# Reading a nanobody interface, side chain by side chain

The target is the transcription regulator TrmB N-terminal domain-containing protein from Bacillota.

Target sequence: METEKDVSLNRLEFMILDTLNYGKCLDQYHSMTITELMEQNEGAALGIRGTVYRKLKKLVKAGYIAKGCIDNHADTFYLLNKGVAVVKGEEK

Starting nanobody, numbered sequentially along the chain: EVQLVESGGGLVQPGRSLTLSCAASGFPVSIHAVGWYRQAPGKQRELVALILGDEPKYADSVKGRFTISRDNAKNSIYLQMNSLRPEDTALYYCAKLDHIFVDDHLRIKYYWGQGTQVTVSS

Modelled complex:
Amino acid sequence: METEKDVSLNRLEFMILDTLNYGKCLDQYHSMTITELMEQNEGAALGIRGTVYRKLKKLVKAGYIAKGCIDNHADTFYLLNKGVAVVKGEEK
Amino acid sequence: EVQLVESGGGLVQPGRSLTLSCAASGFPVSIHAVGWYRQAPGKQRELVALILGDEPKYADSVKGRFTISRDNAKNSIYLQMNSLRPEDTALYYCAKLDHIFVDDHLRIKYYWGQGTQVTVSS
């Protein structure tokens, strides 16, 4: 028996969240820059930097992630509870 | 084909324990999101416990009383239910959760077993 639930995210957005979860980026002191995110996915898997940045902004606005501590003048990002819930397959 | 078969349900008195088992086939439990949901009469199905990787997650109502575990060699997951209460009475389902993409939109796909009844009553 099977059922499905929609989540308002696309593949790139999910891959970003999954990458942050794998890296245990769960607070402002444990976070990744865009460069680190792209390196974890062997480069081209996330597409180009500009697209990744736009998706990060959307995920911040939607409450899945937050900006962490600045790392050498670069923004960093970490998962909020909503982002963790999506990666684990939970509805909330 | 994904199949999930629950067992271990029954009638028990409040304060007692039960262990539910779920035999999975068609996928390895070690690398997928798997867990337990329950549905009481007239209520919506709700999450009880879920495990992905090394970290389980529990509904607030069962924390400290229920424990999810898995046995990768038997491709099975378990729910140890301690200190059972009448409000734990429900049909308990084993579930596998997948992330799928339809037209580049994420959906959570649930595969359900048939359920095993747990009744907690004097």
């Amino acid at each position: 028996m099977e059922t499905e639930k929609d989540v308002s995210l696309n593949r790139l957005e999910f891959m970003i969240l999954d990458t942050l979860n794998y890296g245990k980026c769960l607070d402002q002191y444990h976070s990744m820059t865009i460069t680190e995110l792209m390196e974890q996915n062997e480069g081209a898997a996330l597409g180009i930097r500009g697209t990744v940045y736009r998706k990060l902004k959307k995920l911040v606005k939607a409450g899945y992630i937050a900006k962490g501590c600045i790392d050498n003048h670069a923004d960093t990002f970490y998962l909020l509870n909503k982002g963790v819930a999506v990666v684990k397959g939970e509805e909330k | 084909e994904v199949q999930l078969v629950e067992s271990g349900g029954g009638l028990v008195q409040p304060g007692r324990s039960l262990t539910l088992s779920c035999a999975a086939s068609g996928f390895p439990v070690s690398i997928h999101a798997v867990g337990w949901y329950r549905q009481a009469p007239g209520k919506q199905r709700e999450l009880v416990a879920l495990i992905l990787g090394d970290e389980p997650k529990y509904a607030d109502s069962v924390k400290g009383r229920f424990t999810i575990s898995r046995d990768n060699a038997k491709n099975s997951i378990y729910l140890q239910m301690n200190s059972l209460r009448p409000e734990d009475t429900a049909l308990y389902y084993c579930a596998k959760l997948d992330h799928i993409f339809v037209d580049d939109h994420l959906r959570i796909k649930y595969y359900w077993g048939q359920g095993t009844q747990v009744t907690v009553s004097s």

All structures here are computed rather than measured, as is every verdict on whether a change strengthens, weakens or preserves binding.

## CDR1 beside the target's Lys88

The binder's Ala33, in CDR1, just grazes the target's Lys88. Can you tell how binding shifts, if at all, with arginine in place of Ala33?

It is predicted to shift downward, so the starting design remains the baseline, the best design so far. The candidate has no reliable pose to inspect, though a long, positive side chain may be unwelcome beside a lysine.

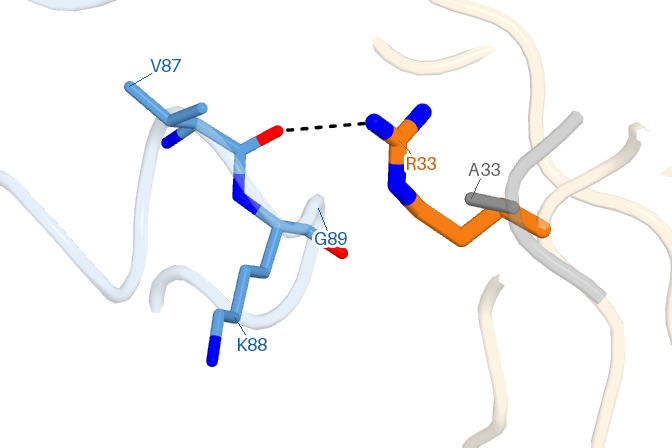
Arginine (orange) in place of Ala33 (gray), with the target's Val87, Lys88 and Gly89 in blue. In every panel, a dashed line is a polar contact in that particular model; the text follows the consensus of the predictions, so the two can differ.

## CDR3 along the target's N-terminal strand and loop

In CDR3, Tyr110 hydrogen-bonds backbone to backbone with the target's Thr3. Is binding gained or reduced with aspartate in place of Tyr110?

Greatly reduced, the prediction says, and no dependable pose emerges. Aspartate could make the same backbone bond, so the cause probably lies in the lost ring or the added charge.

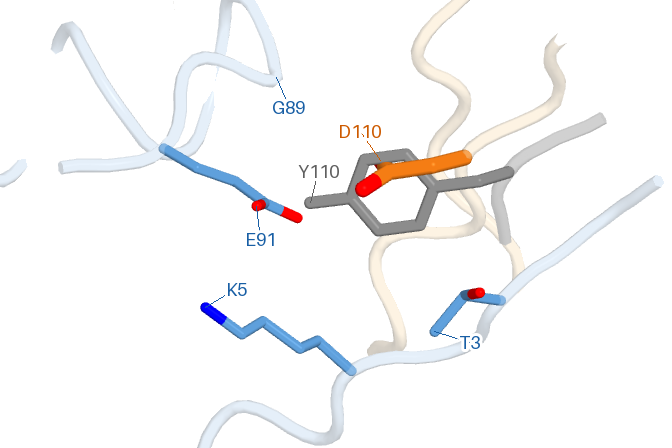
Aspartate in place of Tyr110, with the target's Thr3, Lys5, Gly89 and Glu91.

The binder's Asp104 rests against the target's Asn10 and hydrogen-bonds to the backbone of its Arg11. True or false: phenylalanine in place of Asp104 would cost some binding?

True; the predicted loss is large, and the binder's placement becomes uncertain. A phenyl ring cannot accept a hydrogen bond as a carboxylate does, which may leave this part of CDR3 unanchored.

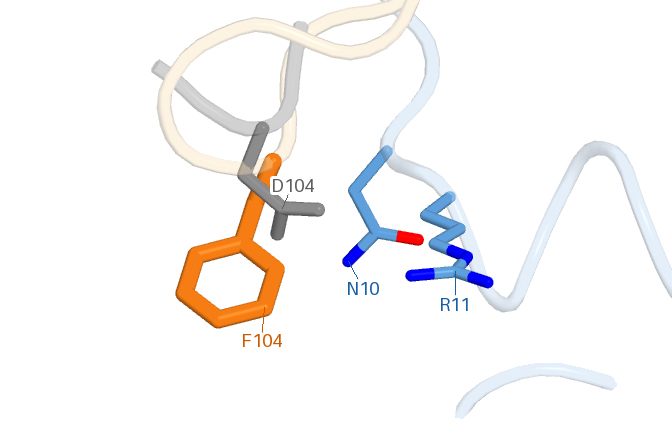
Phenylalanine in place of Asp104, with the target's Asn10 and Arg11.

The binder's Arg107 forms salt bridges with Glu4 and Asp6 on the target's strand. What consequence does histidine in place of Arg107 have?

Computed binding becomes much weaker, with no trustworthy pose. Histidine is shorter and mostly uncharged at neutral pH, so it probably cannot sustain those bridges.

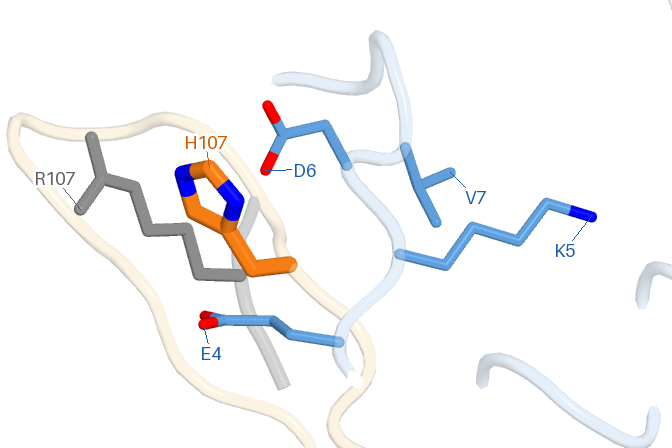
Histidine in place of Arg107, with the target's Glu4, Lys5, Asp6 and Val7.

Leucine in place of Arg107 alters the same partner of the target's Glu4 and Asp6. Should you worry that it might wreck binding?

Yes, binding is predicted to worsen sharply, and the complex cannot be modelled with confidence. Leucine offers hydrocarbon bulk, which presumably does little for acidic neighbours that need a countercharge.

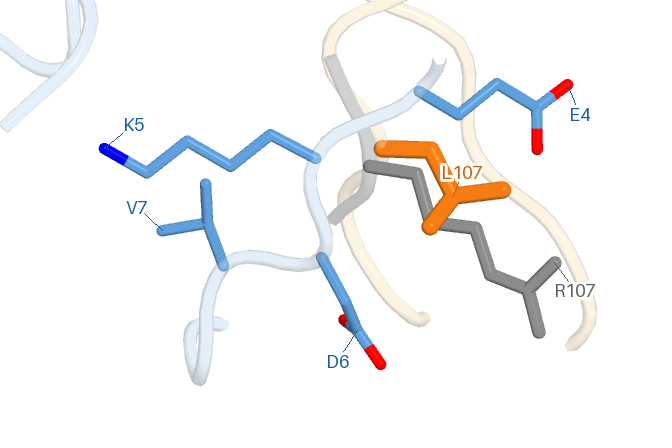
Leucine in place of Arg107, with the target's Glu4, Lys5, Asp6 and Val7.

How does binding shift, if at all, with asparagine in place of Arg107, again opposite the target's Glu4 and Asp6?

It shifts far downward in the prediction, leaving the pose unresolved. Asparagine can donate hydrogen bonds, but polarity without length or charge appears insufficient. The starting design is still the baseline.

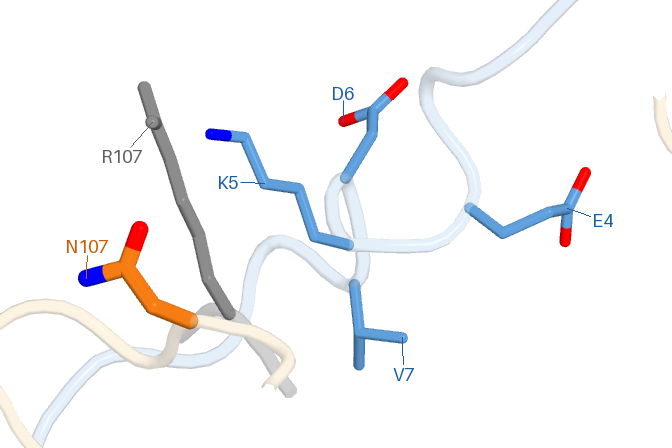
Asparagine in place of Arg107, with the target's Glu4, Lys5, Asp6 and Val7.

## CDR2 and the target's C-terminal end

In CDR2, Lys57 lies against the target's Glu90 and forms a salt bridge with it. Is binding gained or reduced with aspartate in place of Lys57?

Gained, by prediction, and Asp57 joins the baseline. It contacts a different target residue, Lys88, and makes a salt bridge there. The binder's Leu50 loses Glu90, but its Tyr37 hydrogen-bonds to the backbone of the target's Gly89, its Glu55 pairs with Lys24, and its His99 meets Val87. The target offers both charges here, and pairing with the positive one seems to seat the binder better.

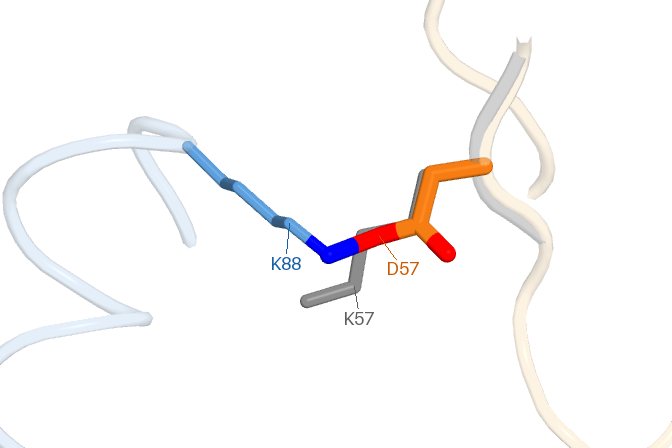
Aspartate in place of Lys57, with the old binder laid onto the new pose and the target's Lys88 shown.

## CDR3 between the target's two ends

In this baseline, the binder's Arg107 leans on the target's Glu4 and bridges to both Glu4 and Asp6. True or false: glutamine in place of Arg107 would cost binding?

True, and heavily so in the computation, which yields no reliable pose. Glutamine reaches farther than asparagine but is still neutral, suggesting that charge matters here.

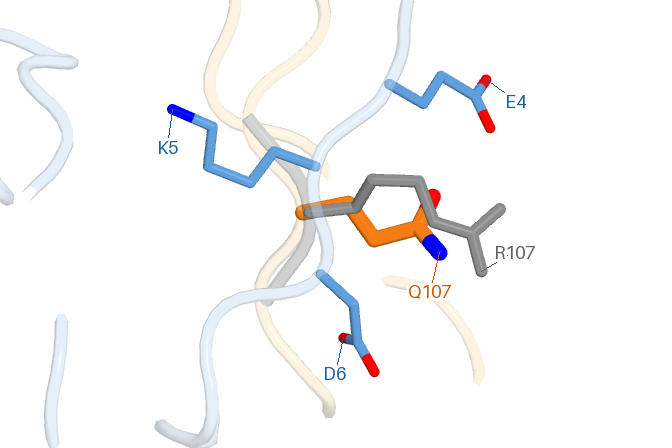
Glutamine in place of Arg107, with the target's Glu4, Lys5 and Asp6.

The binder's His105 only brushes the target's Leu9. What does arginine in place of His105 do to binding?

Predicted binding becomes stronger, and Arg105 is carried forward with Asp57. The arginine makes light contact with the target's Val7, Ser8 and Leu9, while the binder's Lys109 slips off Glu4. Such small differences do not explain the gain.

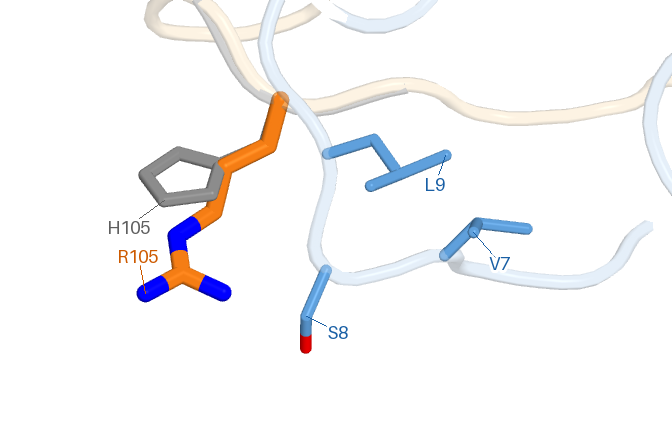
Arginine in place of His105, with the target's Val7, Ser8 and Leu9.

With Arg105 installed, the binder's Arg107 still touches the target's Glu4 and pairs with Glu4 and Asp6. Is asparagine in place of Arg107 a cause for worry in this setting?

Yes, binding is again expected to be far worse, and the pose is uncertain. An extra arginine nearby apparently cannot stand in for the one facing the acidic residues.

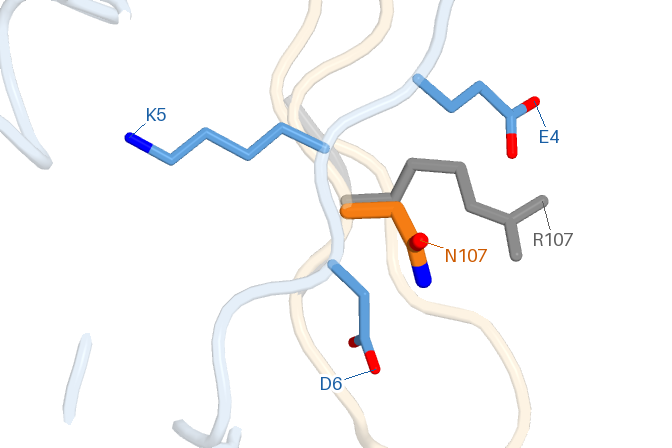
Asparagine in place of Arg107, with the target's Glu4, Lys5 and Asp6.

Besides its backbone bond to the target's Thr3, the binder's Tyr110 now rests on Thr3 and Gly89 and hydrogen-bonds to the Gly89 backbone. Can you say how binding shifts with arginine in place of Tyr110?

Modelled binding falls steeply. Arginine keeps the hydrogen bonds but loses the packing, and the binder's Asp57 no longer lies snugly against the target's Lys88. Hydrogen bonding alone seems a poor substitute for a ring's flat surface.

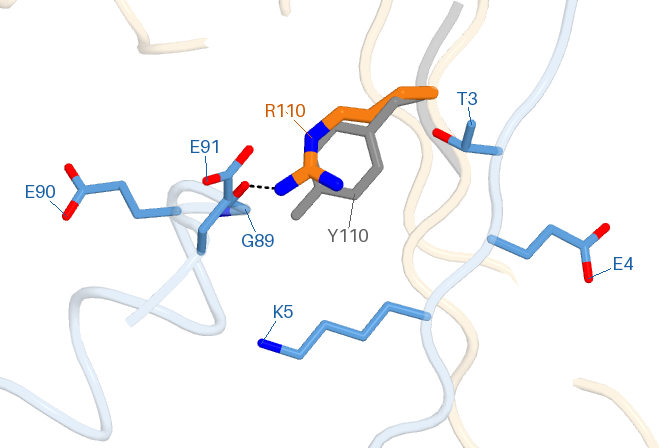
Arginine in place of Tyr110, with the target's Thr3 to Lys5 and Gly89 to Glu91.

Is binding gained or reduced with tryptophan in place of Tyr110, the same residue that touches the target's Thr3 and Gly89?

Gained, by a wide predicted margin, and Trp110 enters the baseline. It keeps the hydrogen bonds to Thr3 and Gly89 while spreading across the target's Glu4, Lys5, Gly89 and Glu91, although the binder's Ile108 gives up Gly89. The broader ring probably fills the space between the target's N-terminal strand and C-terminal tail more completely.

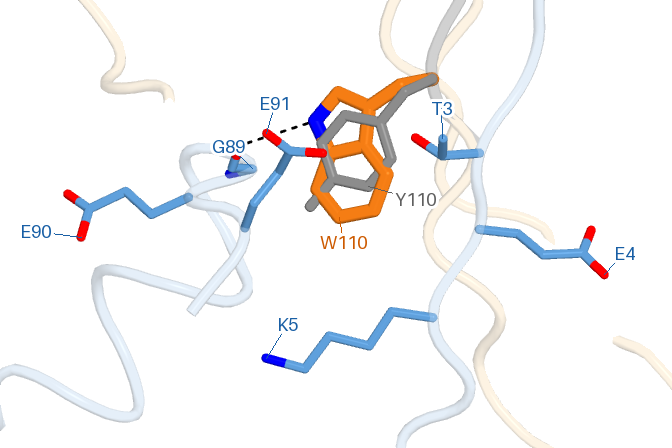
Tryptophan in place of Tyr110, with the target's Thr3 to Lys5 and Gly89 to Glu91.

Next door, the binder's Lys109 lies along the target's Glu2 in a salt bridge. True or false: tyrosine in place of Lys109 would sacrifice some binding?

True; much of the computed binding is lost. Tyrosine leaves Glu2 to touch and hydrogen-bond with the target's Glu4. A neutral hydrogen bond likely cannot repay a lost charge pair on this acidic strand.

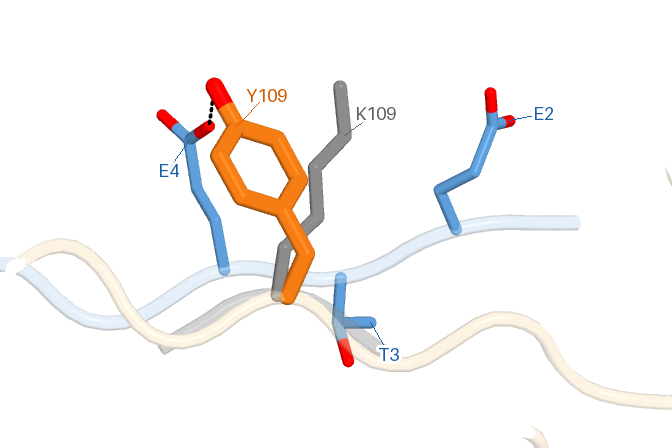
Tyrosine in place of Lys109, with the target's Glu2, Thr3 and Glu4.

The binder's Arg105 merely skims the target's Val7, Ser8 and Leu9. What consequence does glycine in place of Arg105 have?

Binding is predicted to become far weaker. Glycine still grazes Val7 and Leu9, and the binder's Lys109 regains Glu4, but its Asp104 loses hold of the target's Asn10 and Arg11. Glycine's flexibility may loosen the loop, so a residue with little contact of its own can still matter to its neighbours.

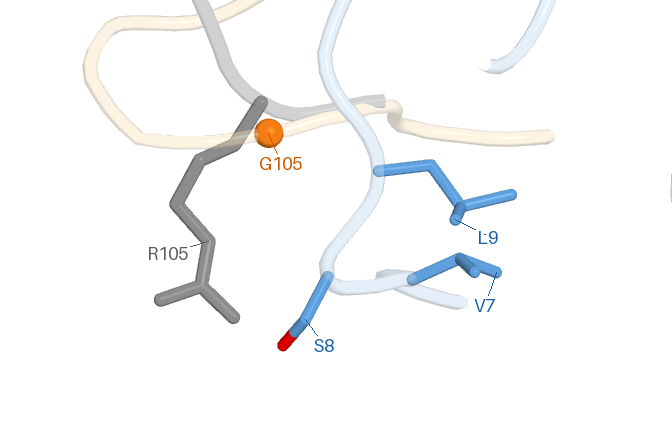
Glycine in place of Arg105, with the target's Val7, Ser8 and Leu9.

The binder's Ile108 pairs its backbone with the target's Lys5 and nestles against Val7 and Val86. Should tyrosine in place of Ile108 worry you?

Yes, predicted binding drops a long way. Tyrosine keeps those contacts, adds packing with the target's Lys5, Gly89 and Glu91, and hydrogen-bonds to the Val86 and Glu91 backbones. Yet the binder's Tyr37, Arg45 and Leu47 lose their respective links to Gly89, Glu91 and Lys88. The larger side chain may pry the target's tail from the framework.

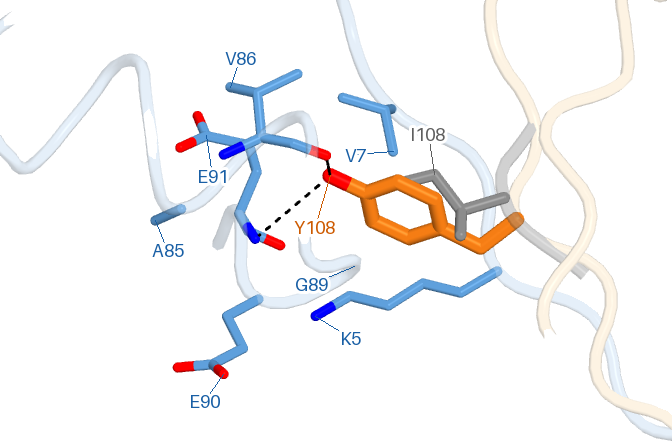
Tyrosine in place of Ile108, with the target's Lys5, Val7, Ala85, Val86 and Gly89 to Glu91.

The binder's Trp110 covers the target's Glu4, Lys5, Gly89 and Glu91 and bonds to the Thr3 and Gly89 backbones. Which way does binding shift, if any, with asparagine in place of Trp110?

Far downward, as modelled. At this position only the backbone bond to Thr3 survives. The binder's Trp112 loses Glu91, its Tyr37 switches from the Gly89 backbone to that of Lys88, and its Leu97 and Lys109 pick up Lys88 and Glu4, respectively. These adjustments apparently cannot replace a large aromatic surface.

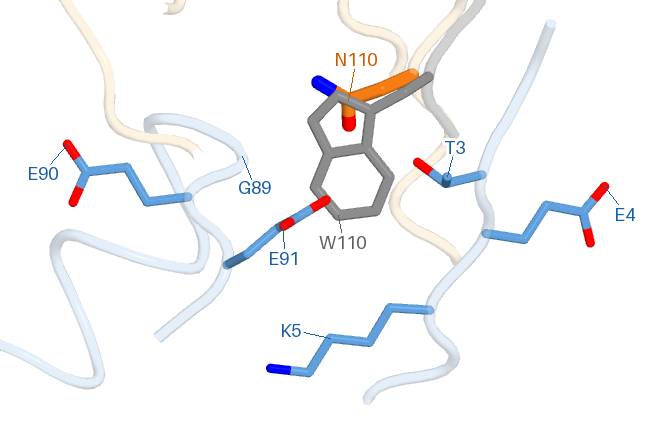
Asparagine in place of Trp110, with the target's Thr3 to Lys5 and Gly89 to Glu91.

The binder's Leu106 makes backbone hydrogen bonds with the target's Val7 and Leu9, and its side chain sits among Val7, Leu9 and Phe14. Is binding gained or reduced with phenylalanine in place of Leu106?

Severely reduced in the prediction, with no convincing pose. Both residues are hydrophobic, so the likely difficulty is shape: the rigid ring may not fit where leucine does.

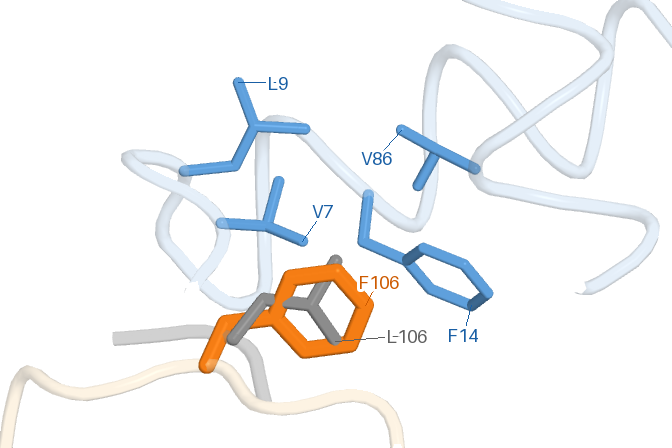
Phenylalanine in place of Leu106, with the target's Val7, Leu9, Phe14 and Val86.

## CDR2 facing the target's helices

The binder's Asp57 touches the target's Lys88 and forms a salt bridge with it. True or false: glutamate in place of Asp57 would cost binding?

False; predicted binding is about the same, and the baseline keeps Asp57. Glutamate preserves the Lys88 interactions and adds a hydrogen bond to the target's Asn21, while the binder's Gln44 meets Lys92. Negative charge seems to matter more here than length.

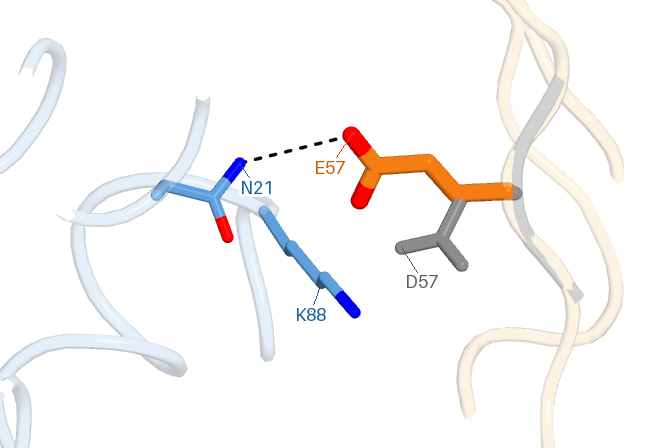
Glutamate in place of Asp57, with the target's Asn21 and Lys88.

The binder's Leu52 has only glancing contact with the target's Asn21. What consequence does arginine in place of Leu52 have?

Essentially none in the computation, so the baseline stands. Arginine forms a salt bridge with the target's Asp18 and a hydrogen bond to its Val87 backbone. The cost of stripping water from a flexible, charged side chain and holding it still may cancel their benefit.

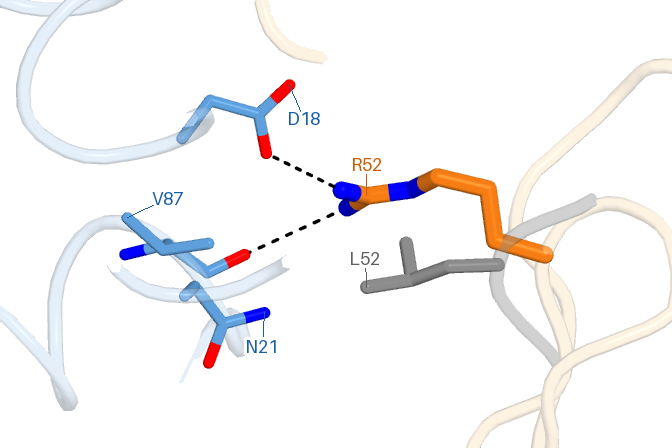
Arginine in place of Leu52, with the target's Asp18, Asn21 and Val87.

## The whole interface

The best design overall carries aspartate in place of Lys57, arginine in place of His105 and tryptophan in place of Tyr110. It is predicted to bind far better than the start, with a confidently modelled interface.

Its sequence: EVQLVESGGGLVQPGRSLTLSCAASGFPVSIHAVGWYRQAPGKQRELVALILGDEPDYADSVKGRFTISRDNAKNSIYLQMNSLRPEDTALYYCAKLDHIFVDDRLRIKWYWGQGTQVTVSS

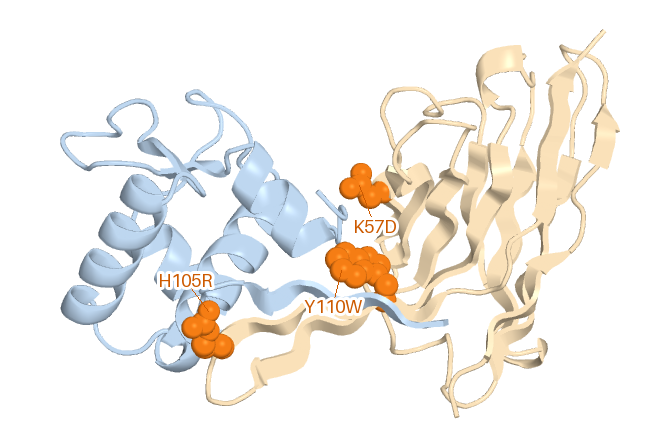
The whole final complex, with the target pale blue, the binder pale orange and the side chains that differ from the start as orange spheres.

The predictions favor a binder whose backbone pairs with the target's N-terminal stretch through residues 106, 108, 110 and 112. Along it, they favor leucine at 106, isoleucine at 108 and a large aromatic at 110, with tryptophan the best tried. Between these, positive Arg107 and Lys109 answer the target's Glu2, Glu4 and Asp6.

They also favor Asp104 against the target's Asn10 and Arg11, arginine at 105, and either acidic residue at 57 to meet the target's Lys88. The binder's His99 and Phe101 cover the target's Phe14, and its Tyr37, Arg45 and Leu47 hold the target's C-terminal end, though no candidate varies them.

The changes to avoid, by these predictions, are neutral residues at 107 or 109, aromatic rings at 104, 106 or 108, glycine at 105, arginine at 33 and loss of the ring at 110.